Engineer: The target is a DUF6894 domain-containing protein from Bradyrhizobium erythrophlei: MQKFFFDMKDGVPLRDSVGLEFKTNADAIAHCKVLAQHFRDESLRDDQDLEISVVNALGREIHRQFVHRE

The starting nanobody is: QVQLVESGGGLAQAGGSLRLSCAASGRTSDSKIVAWFRQPPGKEREFVAAGTWNLRSTYYADSVKGRFTISRDNAKNTVYLQMNSLKPEDTAVYYCAAMDVTRRSPNFEYDYWGQGTQVTVSS

The two are predicted to dock like this:
């Protein structure tokens, strides 16, 4: 089990101070896609620049994606 | 503010099927990610499946891919885990869990847990 953090950026960095444990990098990246879909479905405000970064316990970013396309 | 109750566990033979239910009550779960975890005898709790509440995005542990499917019933506010092609190593207490997900506040923990339901698969 490894700990991963899901930092967000909407013009300003928003750091995940808690993190979640996953067995593999692939599982953490799959969770990031679920988070992105959740925010996409909210439809409360159109945050075109919203990003999520997956960061491992060593502080290395292993994945990044926009929540909304464009 | 959400309560989760699992049901549907029991005894199955290898190759058989079971469907677990996770009934949610209290505040709506539209702001949540839902997951299934399991704890095999003498082992630590492990991830099984997760998704958005509407299940538009889901993922599974490698050990259950192609055999287990997460689904839900909108009318009953209930999430299911369909378990097919059961193996003795699927024997565990199964837990439903949920995580609040709020916009621009990345504090991601599974805070809501059911009490668990026992699944036993014999060979």
């Amino acid at each position: 089990m490894q700990k991963f953090f899901f930092d967000m950026k909407d013009g300003v960095p928003l750091r995940d101070s808690v993190g979640l444990e996953f067995k593999t990098n692939a599982d953490a990246i799959a969770h990031c896609k679920v988070l992105a879909q959740h925010f996409r479905d909210e439809s409360l405000r159109d945050d075109q620049d919203l990003e999520i970064s997956v960061v491992n316990a060593l502080g290395r970013e292993i994945h990044r994606q926009f929540v909304h396309r464009e | 503010q959400v309560q989760l109750v699992e049901s549907g566990g029991g005894l199955a033979q290898a190759g058989g099927s079971l469907r677990l239910s996770c009934a949610a009550s209290g505040r709506t779960s539209d702001s949540k990610i839902v997951a299934w975890f399991r704890q095999p005898p003498g082992k630590e709790r492990e991830f099984v499946a997760a998704g958005t509440w509407n299940l538009r995005s889901t993922y599974y542990a490698d050990s259950v891919k192609g055999r287990f499917t997460i689904s839900r019933d909108n009318a009953k506010n209930t999430v299911y885990l369909q378990m097919n092609s059961l193996k003795p190593e699927d024997t565990a207490v199964y837990y439903c869990a949920a995580m609040d997900v709020t916009r621009r506040s990345p504090n991601f923990e599974y805070d809501y847990w059911g009490q668990g339901t026992q699944v036993t698969v014999s060979s």

Where do they meet?

Analyst: Numbering each chain sequentially, the binder's CDR1 and CDR2 lie against the target helix spanning A30 to E42. CDR3 reaches that helix, strand residues F6, M8 and L20, and nearby loops. All structures and binding changes here come from computation, not measurement.

Engineer: Is binding worse or better with R104→Y in CDR3?

Analyst: Better, by prediction, so this becomes the working design. Arginine forms salt bridges with target D10 and D47, whereas tyrosine only grazes L14 and L44. A ring may suit those leucines, but such light contact hardly explains the gain.

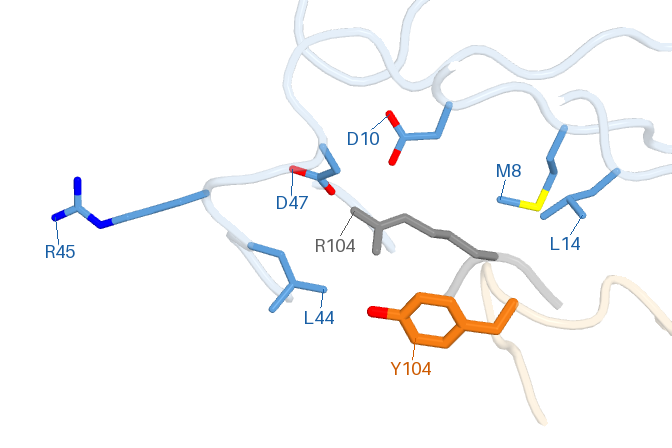
R104→Y near target D10, L14, L44 and D47, with the old side chain gray, the new one orange and target residues blue. These views use one predicted model apiece and draw its polar contacts as dashes; the text goes by what most predictions agree on, which may be fewer bonds.

Engineer: Compare the CDR3 variant N107→K plus F108→M with the working design. Which binds more tightly?

Analyst: The variant is predicted to, and both mutations are kept. Position 107 touches target V18 either way. Methionine retains target F6 and L35, gives up M8, adds G19 and L20, and makes a backbone hydrogen bond to D16. Binder P106 also gains one to target S17. A flexible side chain may seat the loop better, though neither mutation can be credited alone.

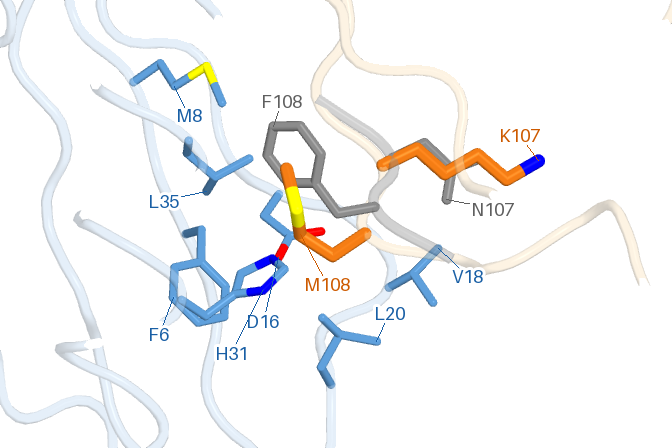
N107→K and F108→M with target F6, D16, V18, L20 and L35.

Engineer: Characterise the effect of E109→K in CDR3.

Analyst: Neutral in the prediction, so it is not adopted. Both residues only brush target V18, suggesting that charge matters little here.

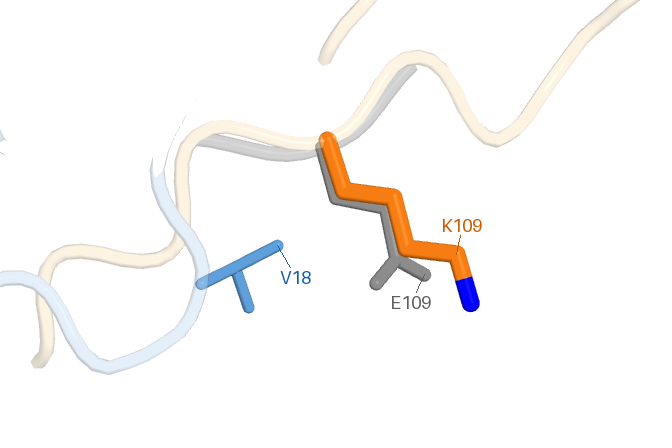
E109→K beside target V18.

Engineer: Could you say whether V101→I with Y110→R, both in CDR3, is favourable?

Analyst: No, predicted binding is far worse. Valine nestles against target L35, H38 and F39, and tyrosine against L20, but the variant has no reliable placement. Crowding or a lost ring could be responsible; the pair cannot be separated.

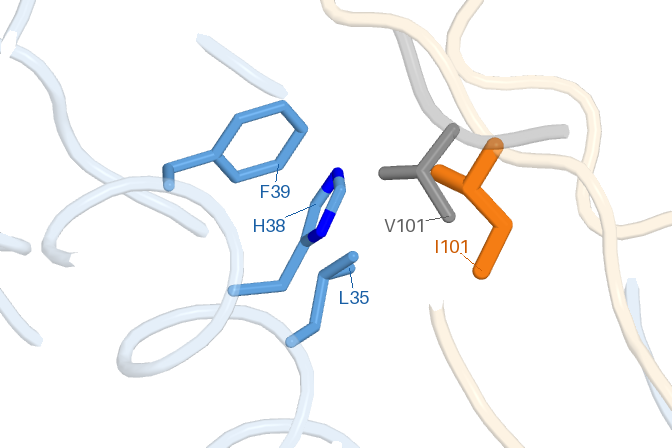
V101→I with target L35, H38 and F39.

Engineer: Does Y59→P in CDR2 enhance binding?

Analyst: No, it reduces predicted binding. Tyrosine touches target F22, A30, H31 and V34 and hydrogen-bonds to H31; proline keeps only A30 and V34. Some CDR3 contacts also disappear, so proline's constrained backbone may be shifting the fit.

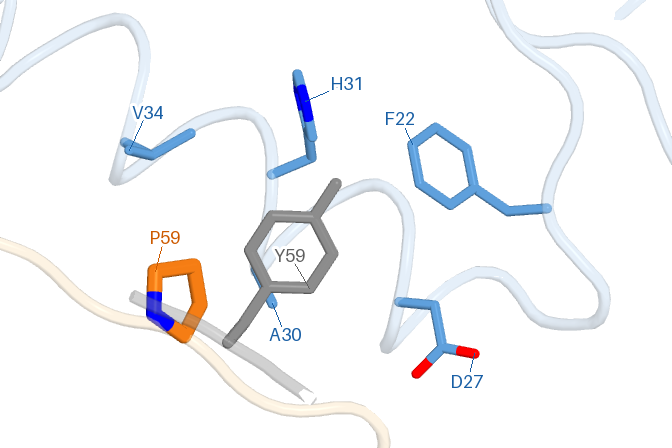
Y59→P facing target F22, A30, H31 and V34.

Engineer: Is P106→L in CDR3 tolerated without loss of affinity?

Analyst: No, modelled affinity falls. Leucine keeps target M8 and L14 and adds D7, but loses D16 and the backbone hydrogen bond to S17. Proline probably shapes the loop for that bond.

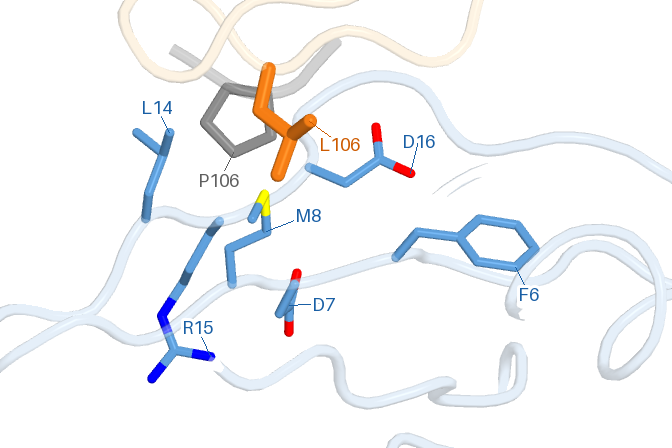
P106→L among target D7, M8, L14 and D16.

Engineer: Is binding worse or better with Y104→D in CDR3?

Analyst: Much worse, by prediction. Tyrosine skims target L14 and L44, aspartate only L14, and binder Y59 swaps its hydrogen bond from target H31 to D27. Negative charge plausibly fits poorly near the target's acidic D10 and D47.

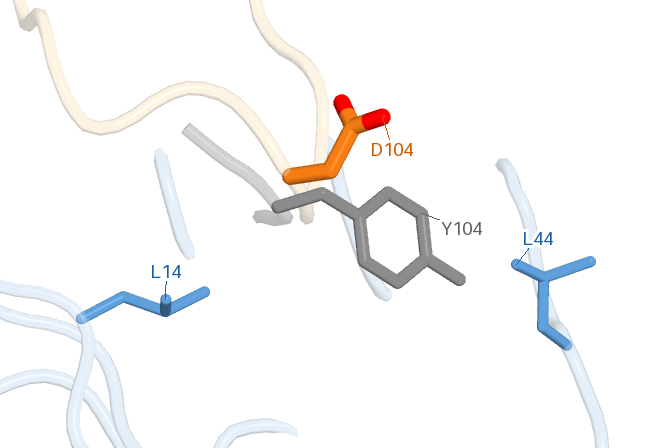
Y104→D near target L14 and L44.

Engineer: Which binds more tightly, G51→R in CDR2 or the working design?

Analyst: The working design, by a wide predicted margin. Either residue scarcely reaches target V34, but binder T52 loses V34 and binder N54 loses its hydrogen bond to target D41. The added bulk seems to displace CDR2.

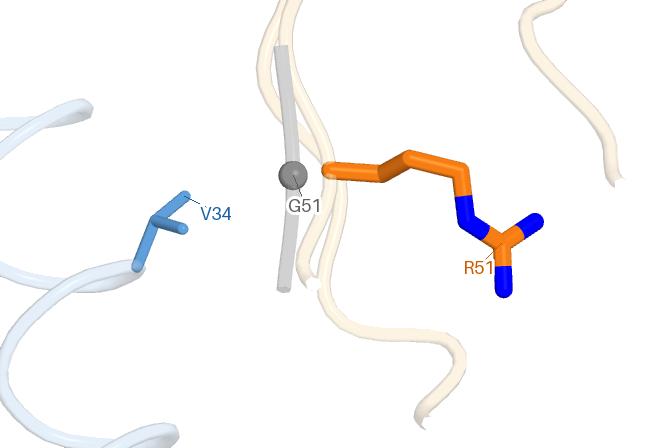
G51→R near target V34.

Engineer: What is the effect of T52→K in CDR2?

Analyst: Strongly unfavourable in the model. Threonine rests against target V34, Q37 and H38. Lysine gains a hydrogen bond to H38 and a salt bridge with D41 but leaves V34, while binder R56 loses target Q37. Compact fit apparently matters more than added polar bonds.

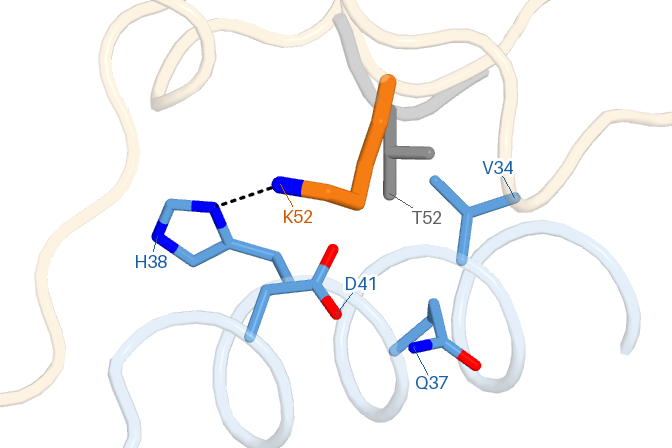
T52→K with target V34, Q37, H38 and D41.

Engineer: Is T102→S in CDR3 a favourable change?

Analyst: Neither favourable nor harmful, as predicted, so threonine stays. It grazes target M8 and F39, and serine only F39. The missing methyl group seems to contribute little.

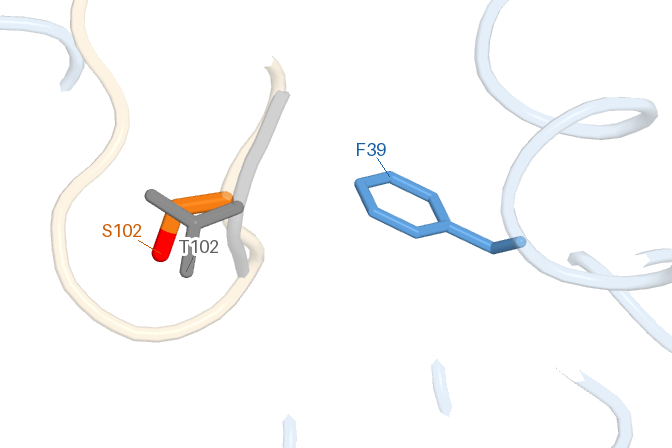
T102→S beside target F39.

Engineer: Does Y59→G in CDR2 enhance binding?

Analyst: Yes, predicted binding improves, and it joins the working design. Glycine loses target F22 and H31 and only skims A30 and V34, while binder framework residues E44 and E46 reach target M1. Proline also removes the ring yet fares worse, so backbone freedom may be what helps.

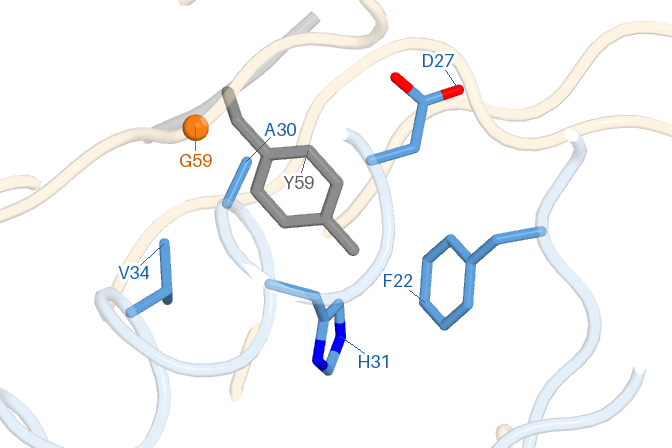
Y59→G facing target F22, A30, H31 and V34.

Engineer: Is G51→P in CDR2 tolerated without loss of affinity?

Analyst: No, computed affinity drops sharply. The faint contact with target V34 persists, but binder R103 loses target F39 and its salt bridges with E42 and D47. Together with the arginine result, this suggests position 51 needs glycine's size or flexibility.

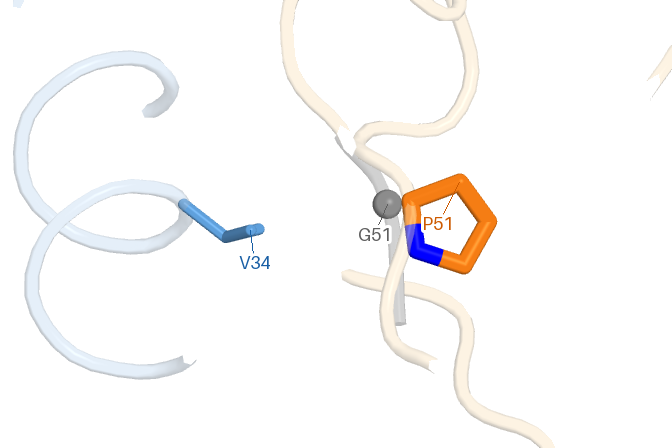
G51→P near target V34.

Engineer: Is binding worse or better with T102→R plus Y110→Q in CDR3?

Analyst: Far worse, in the prediction. Threonine lightly meets target F39, while tyrosine contacts L20 and hydrogen-bonds to H31. The variant cannot be placed with confidence, so its contacts are unknown, and either mutation could be responsible.

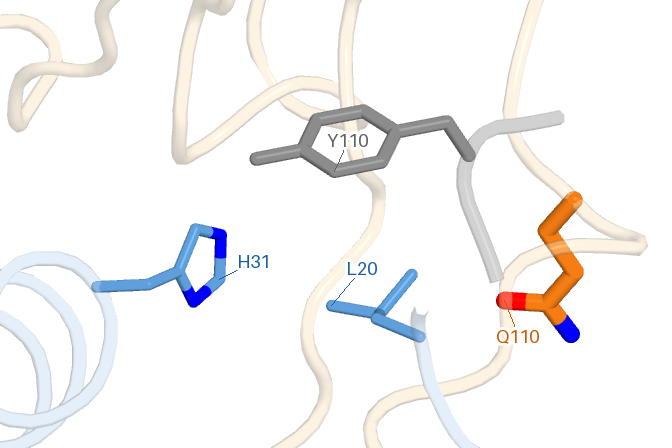
Y110→Q with target L20 and H31, the variant laid onto the earlier design's pose.

Engineer: Compare R103→Y in CDR3 with the working design. Which binds more tightly?

Analyst: Their predicted binding looks equivalent, so arginine stays. It forms salt bridges with target E42 and D47, hydrogen-bonds to the F39 backbone and lies along F39, L44 and L50. Tyrosine keeps contact with F39 and L50 and hydrogen-bonds to D10, which may compensate for the lost bonds.

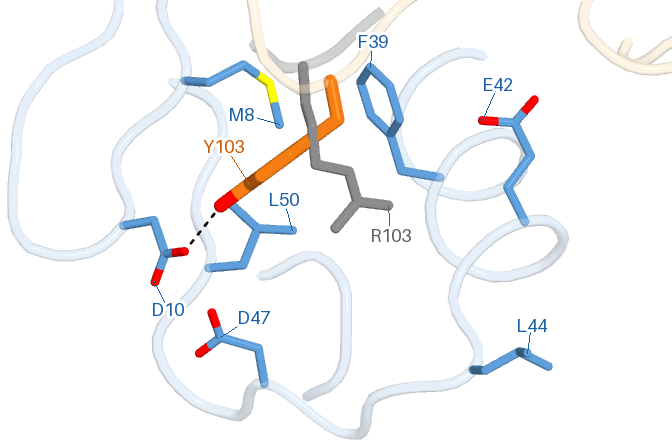
R103→Y among target D10, F39, E42, D47 and L50.

Engineer: Characterise the effect of Y110→H in CDR3.

Analyst: Unfavourable: predicted binding suffers. Histidine keeps target L20 but loses the hydrogen bond to H31, and binder P106 loses its bond to target S17. Tyrosine's longer reach probably steadies the loop, consistent with both paired variants that replace it.

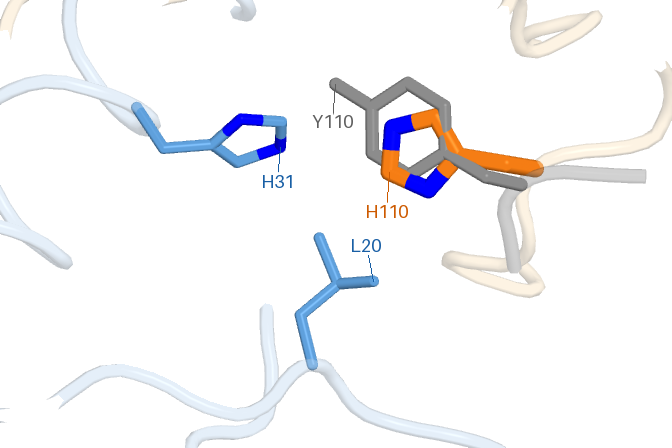
Y110→H beside target L20 and H31.

Engineer: Could you say whether S31→F in CDR1 is favourable?

Analyst: It is predicted to be neutral and is not kept. Serine grazes target H38, while phenylalanine finds no lasting partner. Binder K32 gains contact with target H38 as V101 loses it, perhaps an even trade.

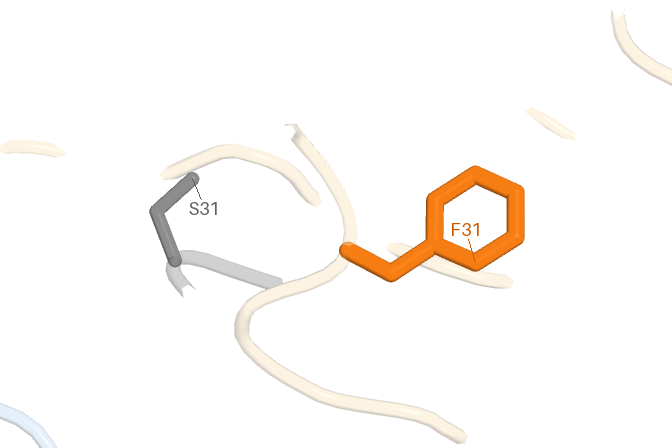
S31→F, with the old binder laid onto the new pose and no target residue close enough to draw.

Engineer: Which design is best overall?

Analyst: The one carrying Y59→G, R104→Y, N107→K and F108→M, with a confidently modelled interface and far better predicted binding than the start: QVQLVESGGGLAQAGGSLRLSCAASGRTSDSKIVAWFRQPPGKEREFVAAGTWNLRSTGYADSVKGRFTISRDNAKNTVYLQMNSLKPEDTAVYYCAAMDVTRYSPKMEYDYWGQGTQVTVSS

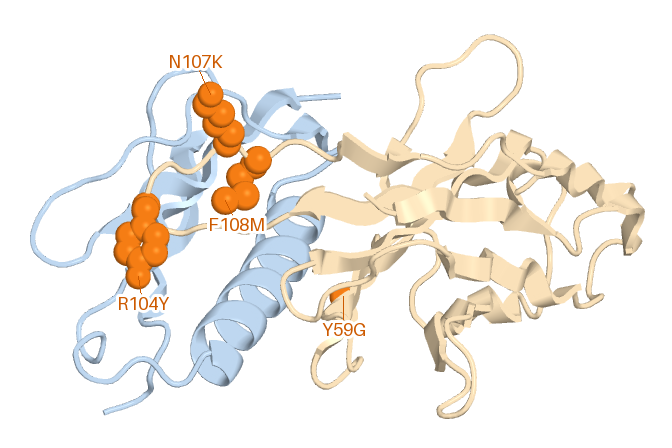
The final complex, target pale blue and binder pale orange, with side chains that differ from the start as orange spheres.

Engineer: What does this target want from a binder?

Analyst: The predictions favour hydrophobic CDR3 side chains against its nonpolar surface: V101 at target L35, H38 and F39, P106 at M8 and L14, and M108, introduced with K107, at F6, L20 and L35. Backbone hydrogen bonds to target D16 and S17 accompany that packing. Binder Y110 offers a ring to target L20 and a hydrogen bond to H31. Position 103 accepts arginine or tyrosine, while 104 prefers tyrosine.

Along the target helix, they favour a compact T52 and glycines at 51 and 59, with binder N54 and R56 engaging target D41. Avoid proline at 51 or 59, long basic residues at 51 or 52, aspartate at 104, and replacing P106 or Y110. Binder positions 31 and 109 appear permissive, and 102 accepts serine.